Q: The target is the ribonuclease P protein component from Gemmatimonadaceae: MSPAQGFPRRHRLTRGTELDVVRREGKRVRTEHLEVRVLASLQSFLRADSPLARAAEPARPRVGIVVPKHRQSGVARNRLKRRLRELVRLRLLPTLPPVALVVRVRPEAYGASFEQLARQIERVRRDVARLTLPPASAPTPAPPVAEPAPEPEP

The starting minibinder is: MDRFAKHARAVLGGEADDFITAAIIHRIIEHLARKFGKEEVKRYAERIFDDASVEELKRRILGPVAEGKSDREVYEALRRFAEELERRR

Structure prediction before any mutation:
């Protein structure tokens, strides 16, 4: 019996260029085992009904998962990738605002327990929510303009 | 503007959806606003986003960035684009 996929195709970020844009221009959220980059929506400059916002499907979050091999076996890499896909589907996506987000594992993630990864995904969820307003169900009049996440790596 | 040039070229080559495109443009505009004046750049950006199509945004903002134009040149392109749109009204 095959397990369910990590998360729906409409919420995946897979184009190499898009992954690179998010990695270079996104705000950084970092945990012990994960480096995360987030491109949040344009709420600070743009009206929600601008042509660019209307032309996009801005109501859906997208997440890319990058698991470099870090000298591990392909089996270990695929297992880590599956565990992260499951955690992203169950713990991150349900409350993720319309952002483009990339999760990249650090080498130490290969040694992490599922519970350690789950706690770190929950921290990412909270930090991303703080960078953006809660999903549309929240009665928030005007979002505060958050200061950028820690400086991107050169 | 050099930090954005590769990404602008990729967007113009069709390698990003509209959300990624919007995010890049927003980052460019934030950069210009910090350098040339937040209120003025926001006013130009609001006119452009009210009236321009996604394809015009790509040509008029990302085109110069992809070509390696300087911060000032891109700012002037933004200003001229906004003024052109104002004249269309």
């Amino acid at each position: 019996m095959s397990p369910a996929q990590g998360f729906p195709r409409r919420h995946r970020l897979t184009r190499g260029t898009e992954l690179d844009v998010v990695r270079r221009e996104g705000k950084r959220v970092r945990t012990e085992h994960l480096e995360v980059r987030v491109l949040a929506s344009l709420q600070s400059f743009l009206r929600a009904d601008s042509p660019l916002a209307r032309a996009a499907e801005p109501a859906r979050p997208r997440v890319g998962i990058v698991v470099p091999k870090h000298r591990q076996s392909g089996v270990a890499r695929n297992r880590l990738k599956r565990r992260l896909r499951e955690l992203v589907r169950l713990r991150l996506l349900p409350t993720l605002p319309p952002v483009a987000l990339v999760v990249r594992v650090r080498p130490e993630a290969y040694g992490a327990s599922f519970e350690q990864l789950a706690r770190q995904i929950e921290r990412v969820r909270r930090d991303v929510a703080r960078l953006t307003l809660p999903p549309a169900s929240a009665p928030t009049p005007a979002p505060p303009v958050a200061e950028p996440a820690p400086e991107p790596e050169p | 503007m050099d930090r954005f040039a590769k990404h602008a070229r990729a967007v113009l080559g069709g390698e990003a959806d509209d959300f990624i495109t919007a995010a890049i443009i927003h980052r460019i505009i934030e950069h210009l606003a910090r350098k040339f004046g937040k209120e003025e750049v926001k006013r130009y950006a609001e006119r452009i986003f009210d009236d321009a199509s996604v394809e015009e945004l790509k040509r008029r903002i990302l085109g110069p960035v992809a070509e390696g134009k300087s911060d000032r040149e891109v700012y002037e392109a933004l200003r001229r684009f906004a003024e052109e749109l104002e004249r269309r009204r």

A: All structures and effects here come from computation, not experiment.

Q: Binder His7, in helix 1, hydrogen-bonds to target Asp20 and touches Val21 and Arg24. Briefly, His7 to Trp and binding?

A: Predicted binding improves greatly, making this the baseline for further mutations. Trp7 keeps those contacts and adds packing against target Asp20 and Glu25, though binder Glu15 loses a hydrogen bond. The larger ring probably covers the target helix better.

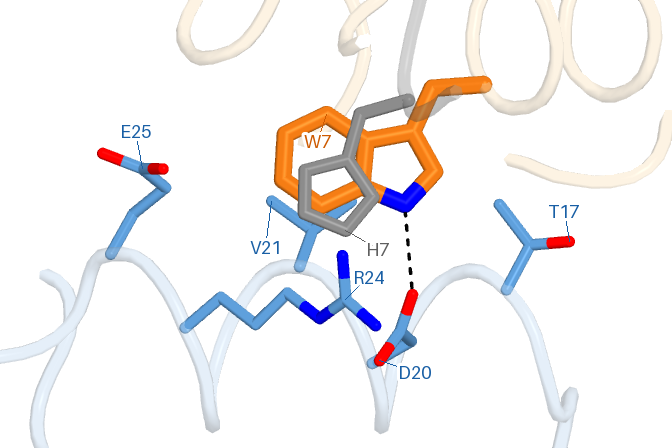
His7 to Trp, with the old side chain gray, the new one orange, and target residues including Asp20, Val21, Arg24 and Glu25 blue. In every panel, a dashed line is a polar contact in that particular model; the description keeps to bonds found in a majority of the models.

Q: In binder helix 2, Phe19 contacts target Leu39, Ala40, Ala56, Pro58 and Ala100, Ile20 contacts target Glu18 and Val21, and Ala23 grazes target Leu39 and Leu42. Is combining Phe19 to Glu, Ile20 to Phe and Ala23 to Ile favourable?

A: It is predicted to be neutral, so the baseline stays. The pose shifts: Glu19 pairs with target Arg62, Phe20 reaches target Leu13 and Val22, and Ile23 meets target Leu39 and Ala56. These gains may offset the lost Phe19 ring.

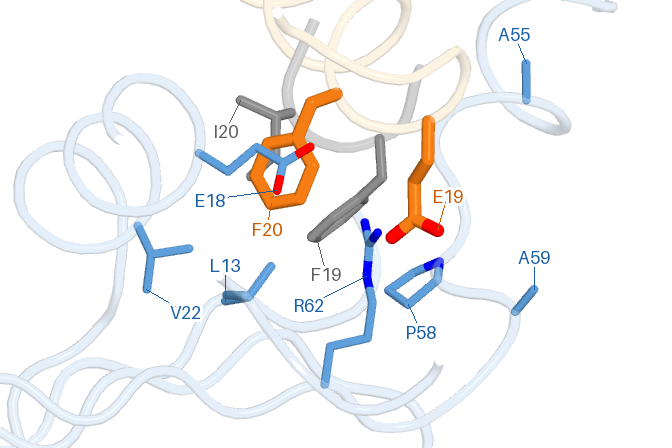
Phe19 to Glu and Ile20 to Phe, with target Leu13, Val22, Pro58 and Arg62.

Q: Binder Ala22 (helix 2) and Leu57 (helix 4) touch target Leu52, while Asp50 (helix 3) salt-bridges target Arg47. What do Ala22 to Trp, Asp50 to Val and Leu57 to Tyr do to the complex?

A: They weaken it in the prediction. Trp22 finds no new partners, Val50 loses the salt bridge and Tyr57 makes no lasting contact. Either loss could be responsible.

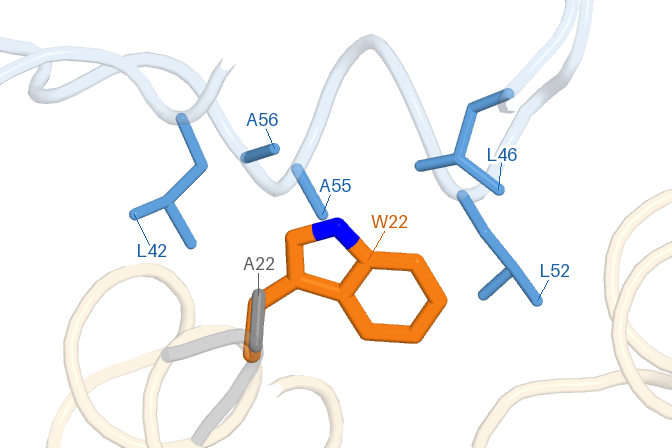
Ala22 to Trp, with target Leu42, Leu52 and Ala56.

Q: Binder loop residue Asp17 salt-bridges target Arg62, and Ile20 rests on target Glu18 and Val21. Should Asp17 to Ser with Ile20 to Phe be adopted or avoided?

A: Avoided, as predicted binding drops. Phe20 reaches more hydrophobic residues, but Ser17 gives up the salt bridge, which may outweigh that gain.

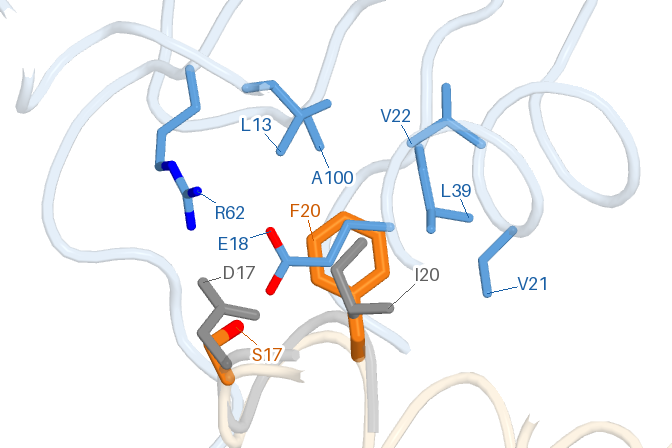
Asp17 to Ser and Ile20 to Phe, with target Leu13, Glu18, Val22 and Arg62.

Q: Binder loop residue Ala52 grazes target Pro51 and Leu52. Rate Ala52 to Ile with Ile20 to His and Asp50 to Leu, at the contacts with target Val21 and Arg47: helps, hurts or neutral?

A: It hurts predicted binding. His20 keeps the same neighbours, Ile52 adds nothing, and Leu50 touches target Arg47 without pairing with its charge, a plausible cost.

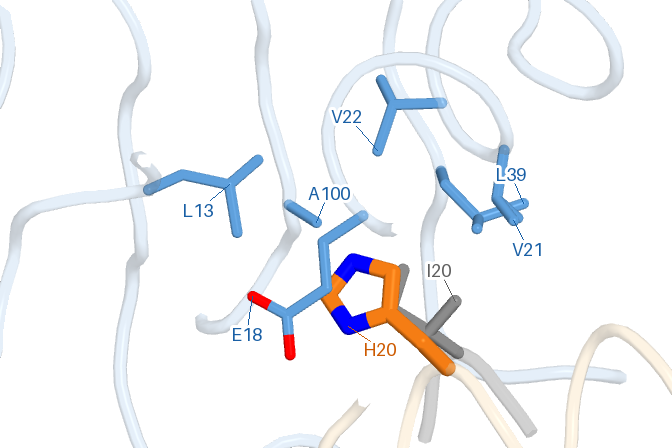
Ile20 to His, with target Glu18 and Val21.

Q: Binder Ala10 (helix 1) touches target Thr17, Asp18 (helix 2) touches target Ala55, and Val54 (helix 4) skims target Leu52. Are Ala10 to Tyr, Asp18 to Gln and Val54 to Ile likely to strengthen binding?

A: No, they are expected to weaken it. Tyr10 hydrogen-bonds to target Glu18 and Ile54 settles against target Leu52, but binder Phe49 loses target Phe45 and Ser50. The gains may come at helix 3's expense.

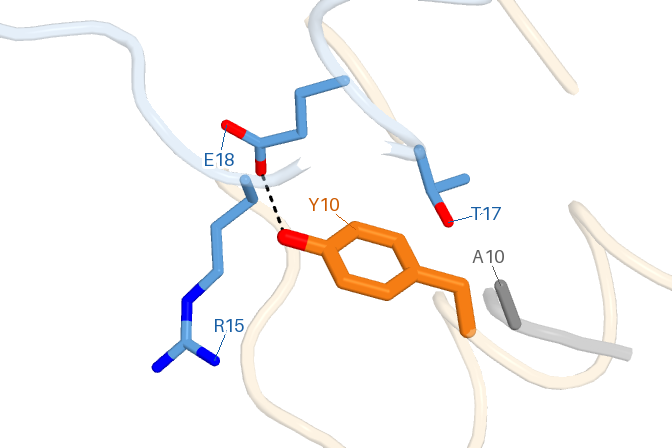
Ala10 to Tyr, with target Arg15, Thr17 and Glu18.

Q: Binder Lys42, in helix 3, lies against target Phe45, with Ile20 and Asp50 placed as before. How do Ile20 to Met, Lys42 to Arg and Asp50 to Ala affect binding?

A: They severely impair it in the model. Met20 adds target Val22, but Arg42 leaves target Phe45 and Ala50 loses target Arg47, again suggesting that helix 3 matters.

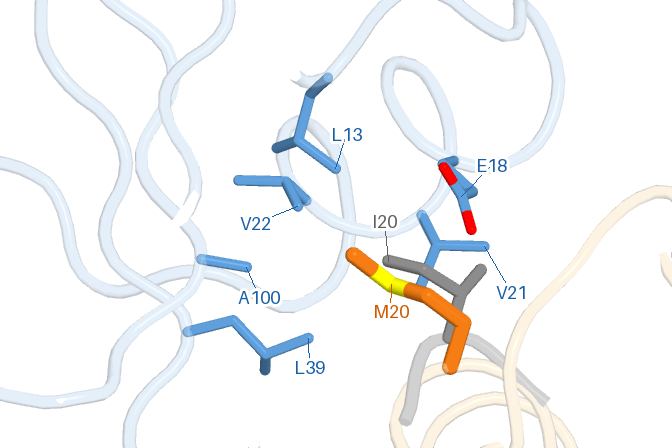
Ile20 to Met, with target Glu18, Val21 and Val22.

Q: Binder loop residue Ala16 brushes target Arg15 and Glu18. Could you say whether Ala16 to Leu is favourable?

A: It is predicted to be unfavourable. Leu16 packs against target Thr17 and Glu18, while binder Phe49 loses its backbone hydrogen bond to target Ser50. The local contacts don't explain the decline.

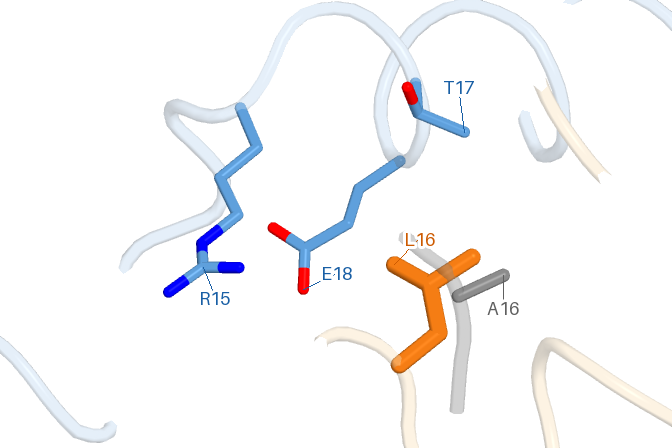
Ala16 to Leu, with target Arg15, Thr17 and Glu18.

Q: Binder Ile20 sits on target Glu18 and Val21, and Ala52 near target Pro51. What do Ile20 to Arg and Ala52 to Ile do to the complex's strength?

A: Predicted strength falls sharply, and no reliable binding arrangement emerges. With no contacts to read, one guess is that arginine's charge suits this largely hydrophobic site poorly.

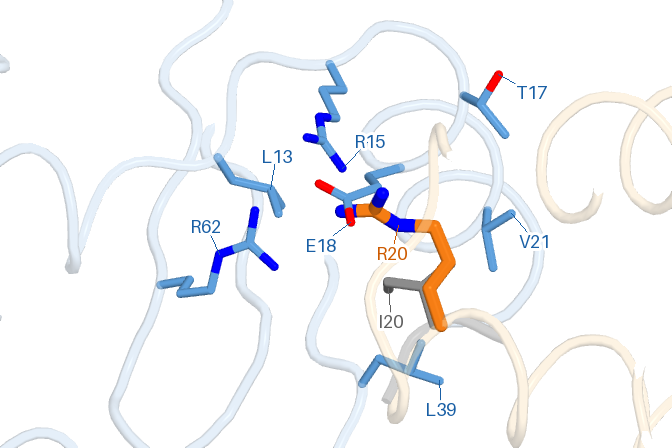
Ile20 to Arg, laid onto the earlier pose, with target Leu13, Glu18, Val21 and Arg62.

Q: Binder loop residue Glu15 skims target Arg15, Thr17 and Glu18, while Phe19 lies between target Leu39 and Pro58. Should Glu15 to Asn with Phe19 to Asn be adopted or avoided?

A: Avoided, since computed binding drops steeply. Asn15 stays peripheral, and Asn19 only brushes target Ser41 and Leu42. Losing the ring's packing without compensation is the likely cause.

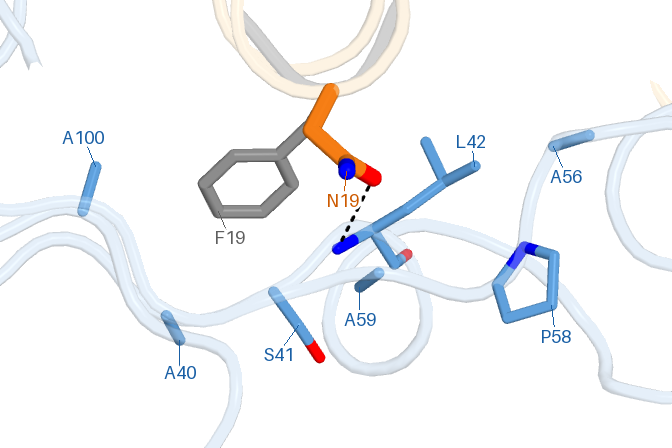
Phe19 to Asn, with target Ser41, Leu42, Ala56 and Pro58.

Q: At that same site, how would you rate Phe19 to Met alone?

A: It hurts modelled binding. Met19 touches target Ser41, Val99 and Ala100 but leaves the ring's other partners, so shape appears to matter as well as hydrophobicity.

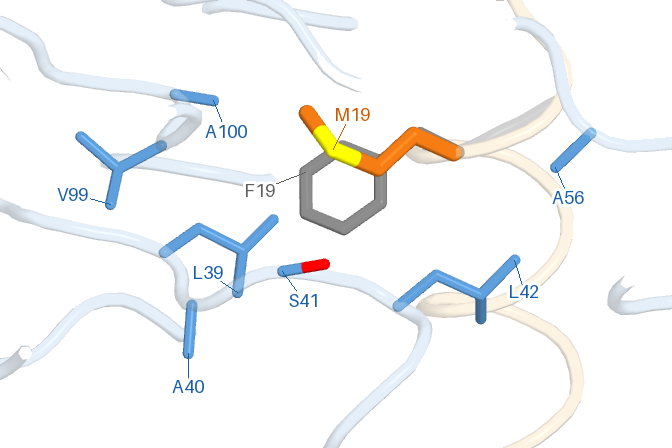
Phe19 to Met, with target Leu39, Ser41, Val99 and Ala100.

Q: Binder Arg27, in helix 2, salt-bridges target Glu25. Is Arg27 to Tyr likely to strengthen binding?

A: No, the prediction is weaker binding. Tyr27 lies against target Glu25 and Leu39, but that apparently cannot replace the charge pair.

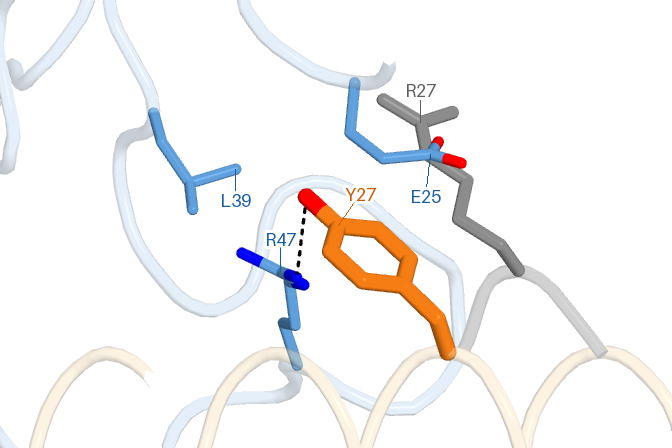
Arg27 to Tyr, with target Glu25, Leu39 and Arg47.

Q: Binder Ile24 (helix 2) contacts target Val21, while Glu39 (helix 3) has no stable target partner. Briefly, what of Ile24 to Met with Glu39 to Met?

A: Predicted binding is greatly impaired. Met24 hardly reaches target Val21, and binder Trp7 loses target Val21 and Glu25. Branched isoleucine may support this patch, though neither mutation is isolated.

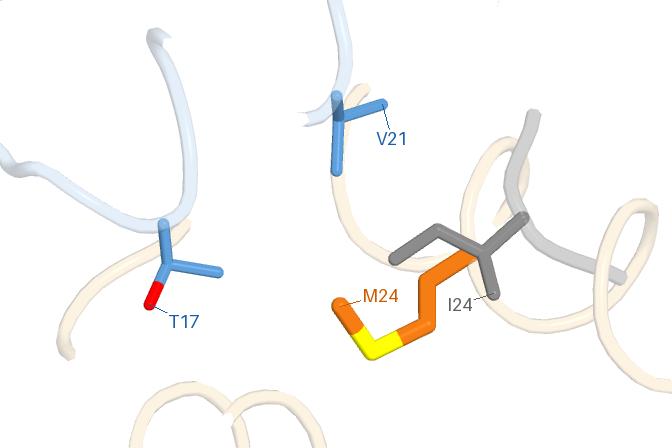
Ile24 to Met, with target Thr17 and Val21.

Q: Binder Ala16 and Ala23 only graze the target, and Ile20 touches target Glu18 and Val21. Are Ala16 to Leu, Ile20 to Phe and Ala23 to Ile favourable together?

A: Yes, predicted binding improves, and all three join the baseline. Leu16 meets target Thr17 and Glu18, Phe20 adds target Leu13 and Val22, and Ile23 presses against target Leu39 and Leu42. Fuller hydrophobic packing probably helps. Leu16 alone fares worse, so its partners evidently matter.

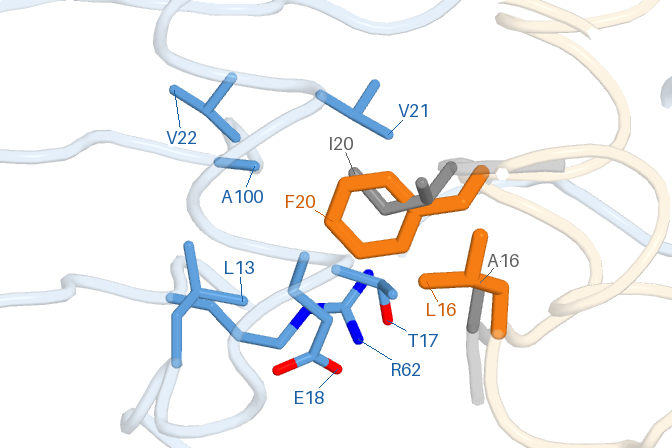
Ala16 to Leu and Ile20 to Phe, with target Leu13, Thr17, Glu18 and Val22.

Q: Binder Ile24 now only brushes target Val21. What does Ile24 to Gln do to the complex?

A: It weakens the modelled complex greatly. Gln24 makes equally little contact, but binder Arg3, Trp7 and Ala10 each lose an interaction. Isoleucine may help position helix 1.

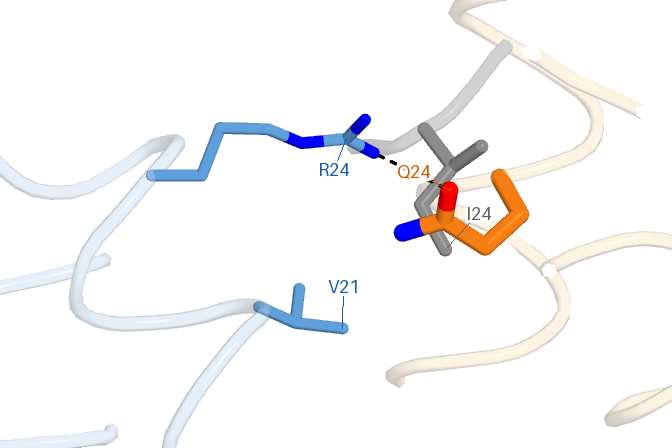
Ile24 to Gln, with target Val21 and Arg24.

Q: Binder Trp7 covers the target helix around Val21, Ala22 touches target Leu42 and Leu52, and Ile23 touches target Leu39 and Leu42. Should Trp7 to Leu, Ala22 to Leu and Ile23 to Ala be adopted or avoided?

A: Avoided as a set, because predicted binding drops. Leu7 retains only target Val21, and Leu22 and Ala23 both miss target Leu42. The smaller side chains at 7 and 23 probably cover too little.

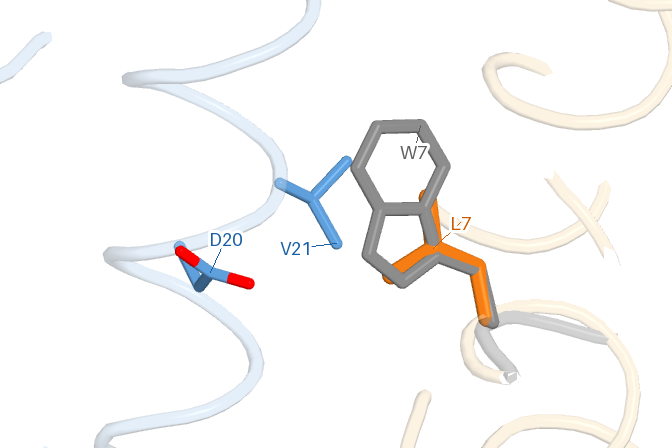
Trp7 to Leu, with the old binder laid onto the new pose, beside target Asp20 and Val21.

Q: In binder helix 2, Ala22 touches target Leu42 and Leu52, while Glu30 has no regular target contact. How would you rate Ala22 to Leu with Glu30 to Lys?

A: The pair helps predicted binding and joins the baseline. Leu22 adds target Ala55 and Ala56, Lys30 just skims target Pro148, and binder Lys6 gains a salt bridge to target Asp20. Leucine's packing is a plausible reason, but the charge reversal may contribute.

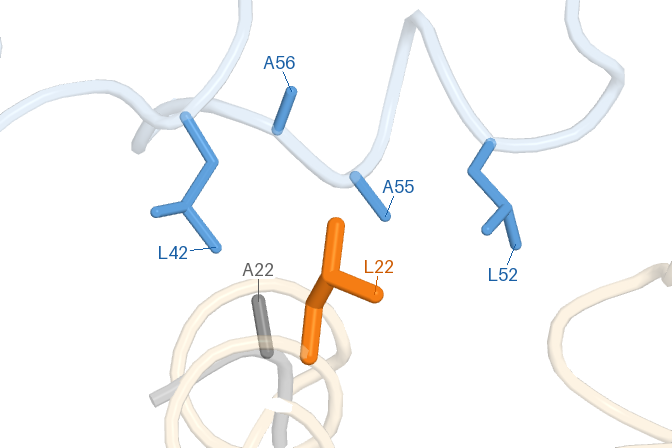
Ala22 to Leu, with the old binder laid onto the new pose, beside target Leu42, Leu52, Ala55 and Ala56.

Q: Which design is best overall?

A: The one carrying Trp7, Leu16, Phe20, Leu22, Ile23 and Lys30, predicted to bind far better than the start: MDRFAKWARAVLGGELDDFFTLIIIHRIIKHLARKFGKEEVKRYAERIFDDASVEELKRRILGPVAEGKSDREVYEALRRFAEELERRR

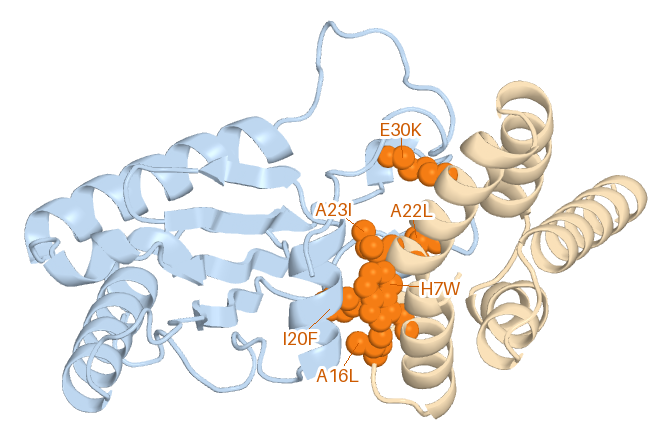
The final complex, with the target pale blue, the binder pale orange and the changed side chains as orange spheres.

Q: What does this target want from a binder?

A: The predictions favour broad hydrophobic packing bordered by charge pairs. Binder Trp7, against the target helix from Asp20 to Glu25, is the only gain shown by a lone mutation. Helix 2 does best with Phe19 near target Leu39 and Pro58, Phe20 near target Leu13 and Val22, and branched aliphatic side chains at 22, 23 and 24, although the gains at 20, 22 and 23 appear only in combinations.

They also favour keeping binder Asp17, Arg27 and Asp50 opposite target Arg62, Glu25 and Arg47, respectively, with the evidence clearest for Arg27. They disfavour histidine or arginine at binder position 20, replacing Ile24, removing the Phe19 ring without compensation, and adding bulk at the cost of contacts elsewhere.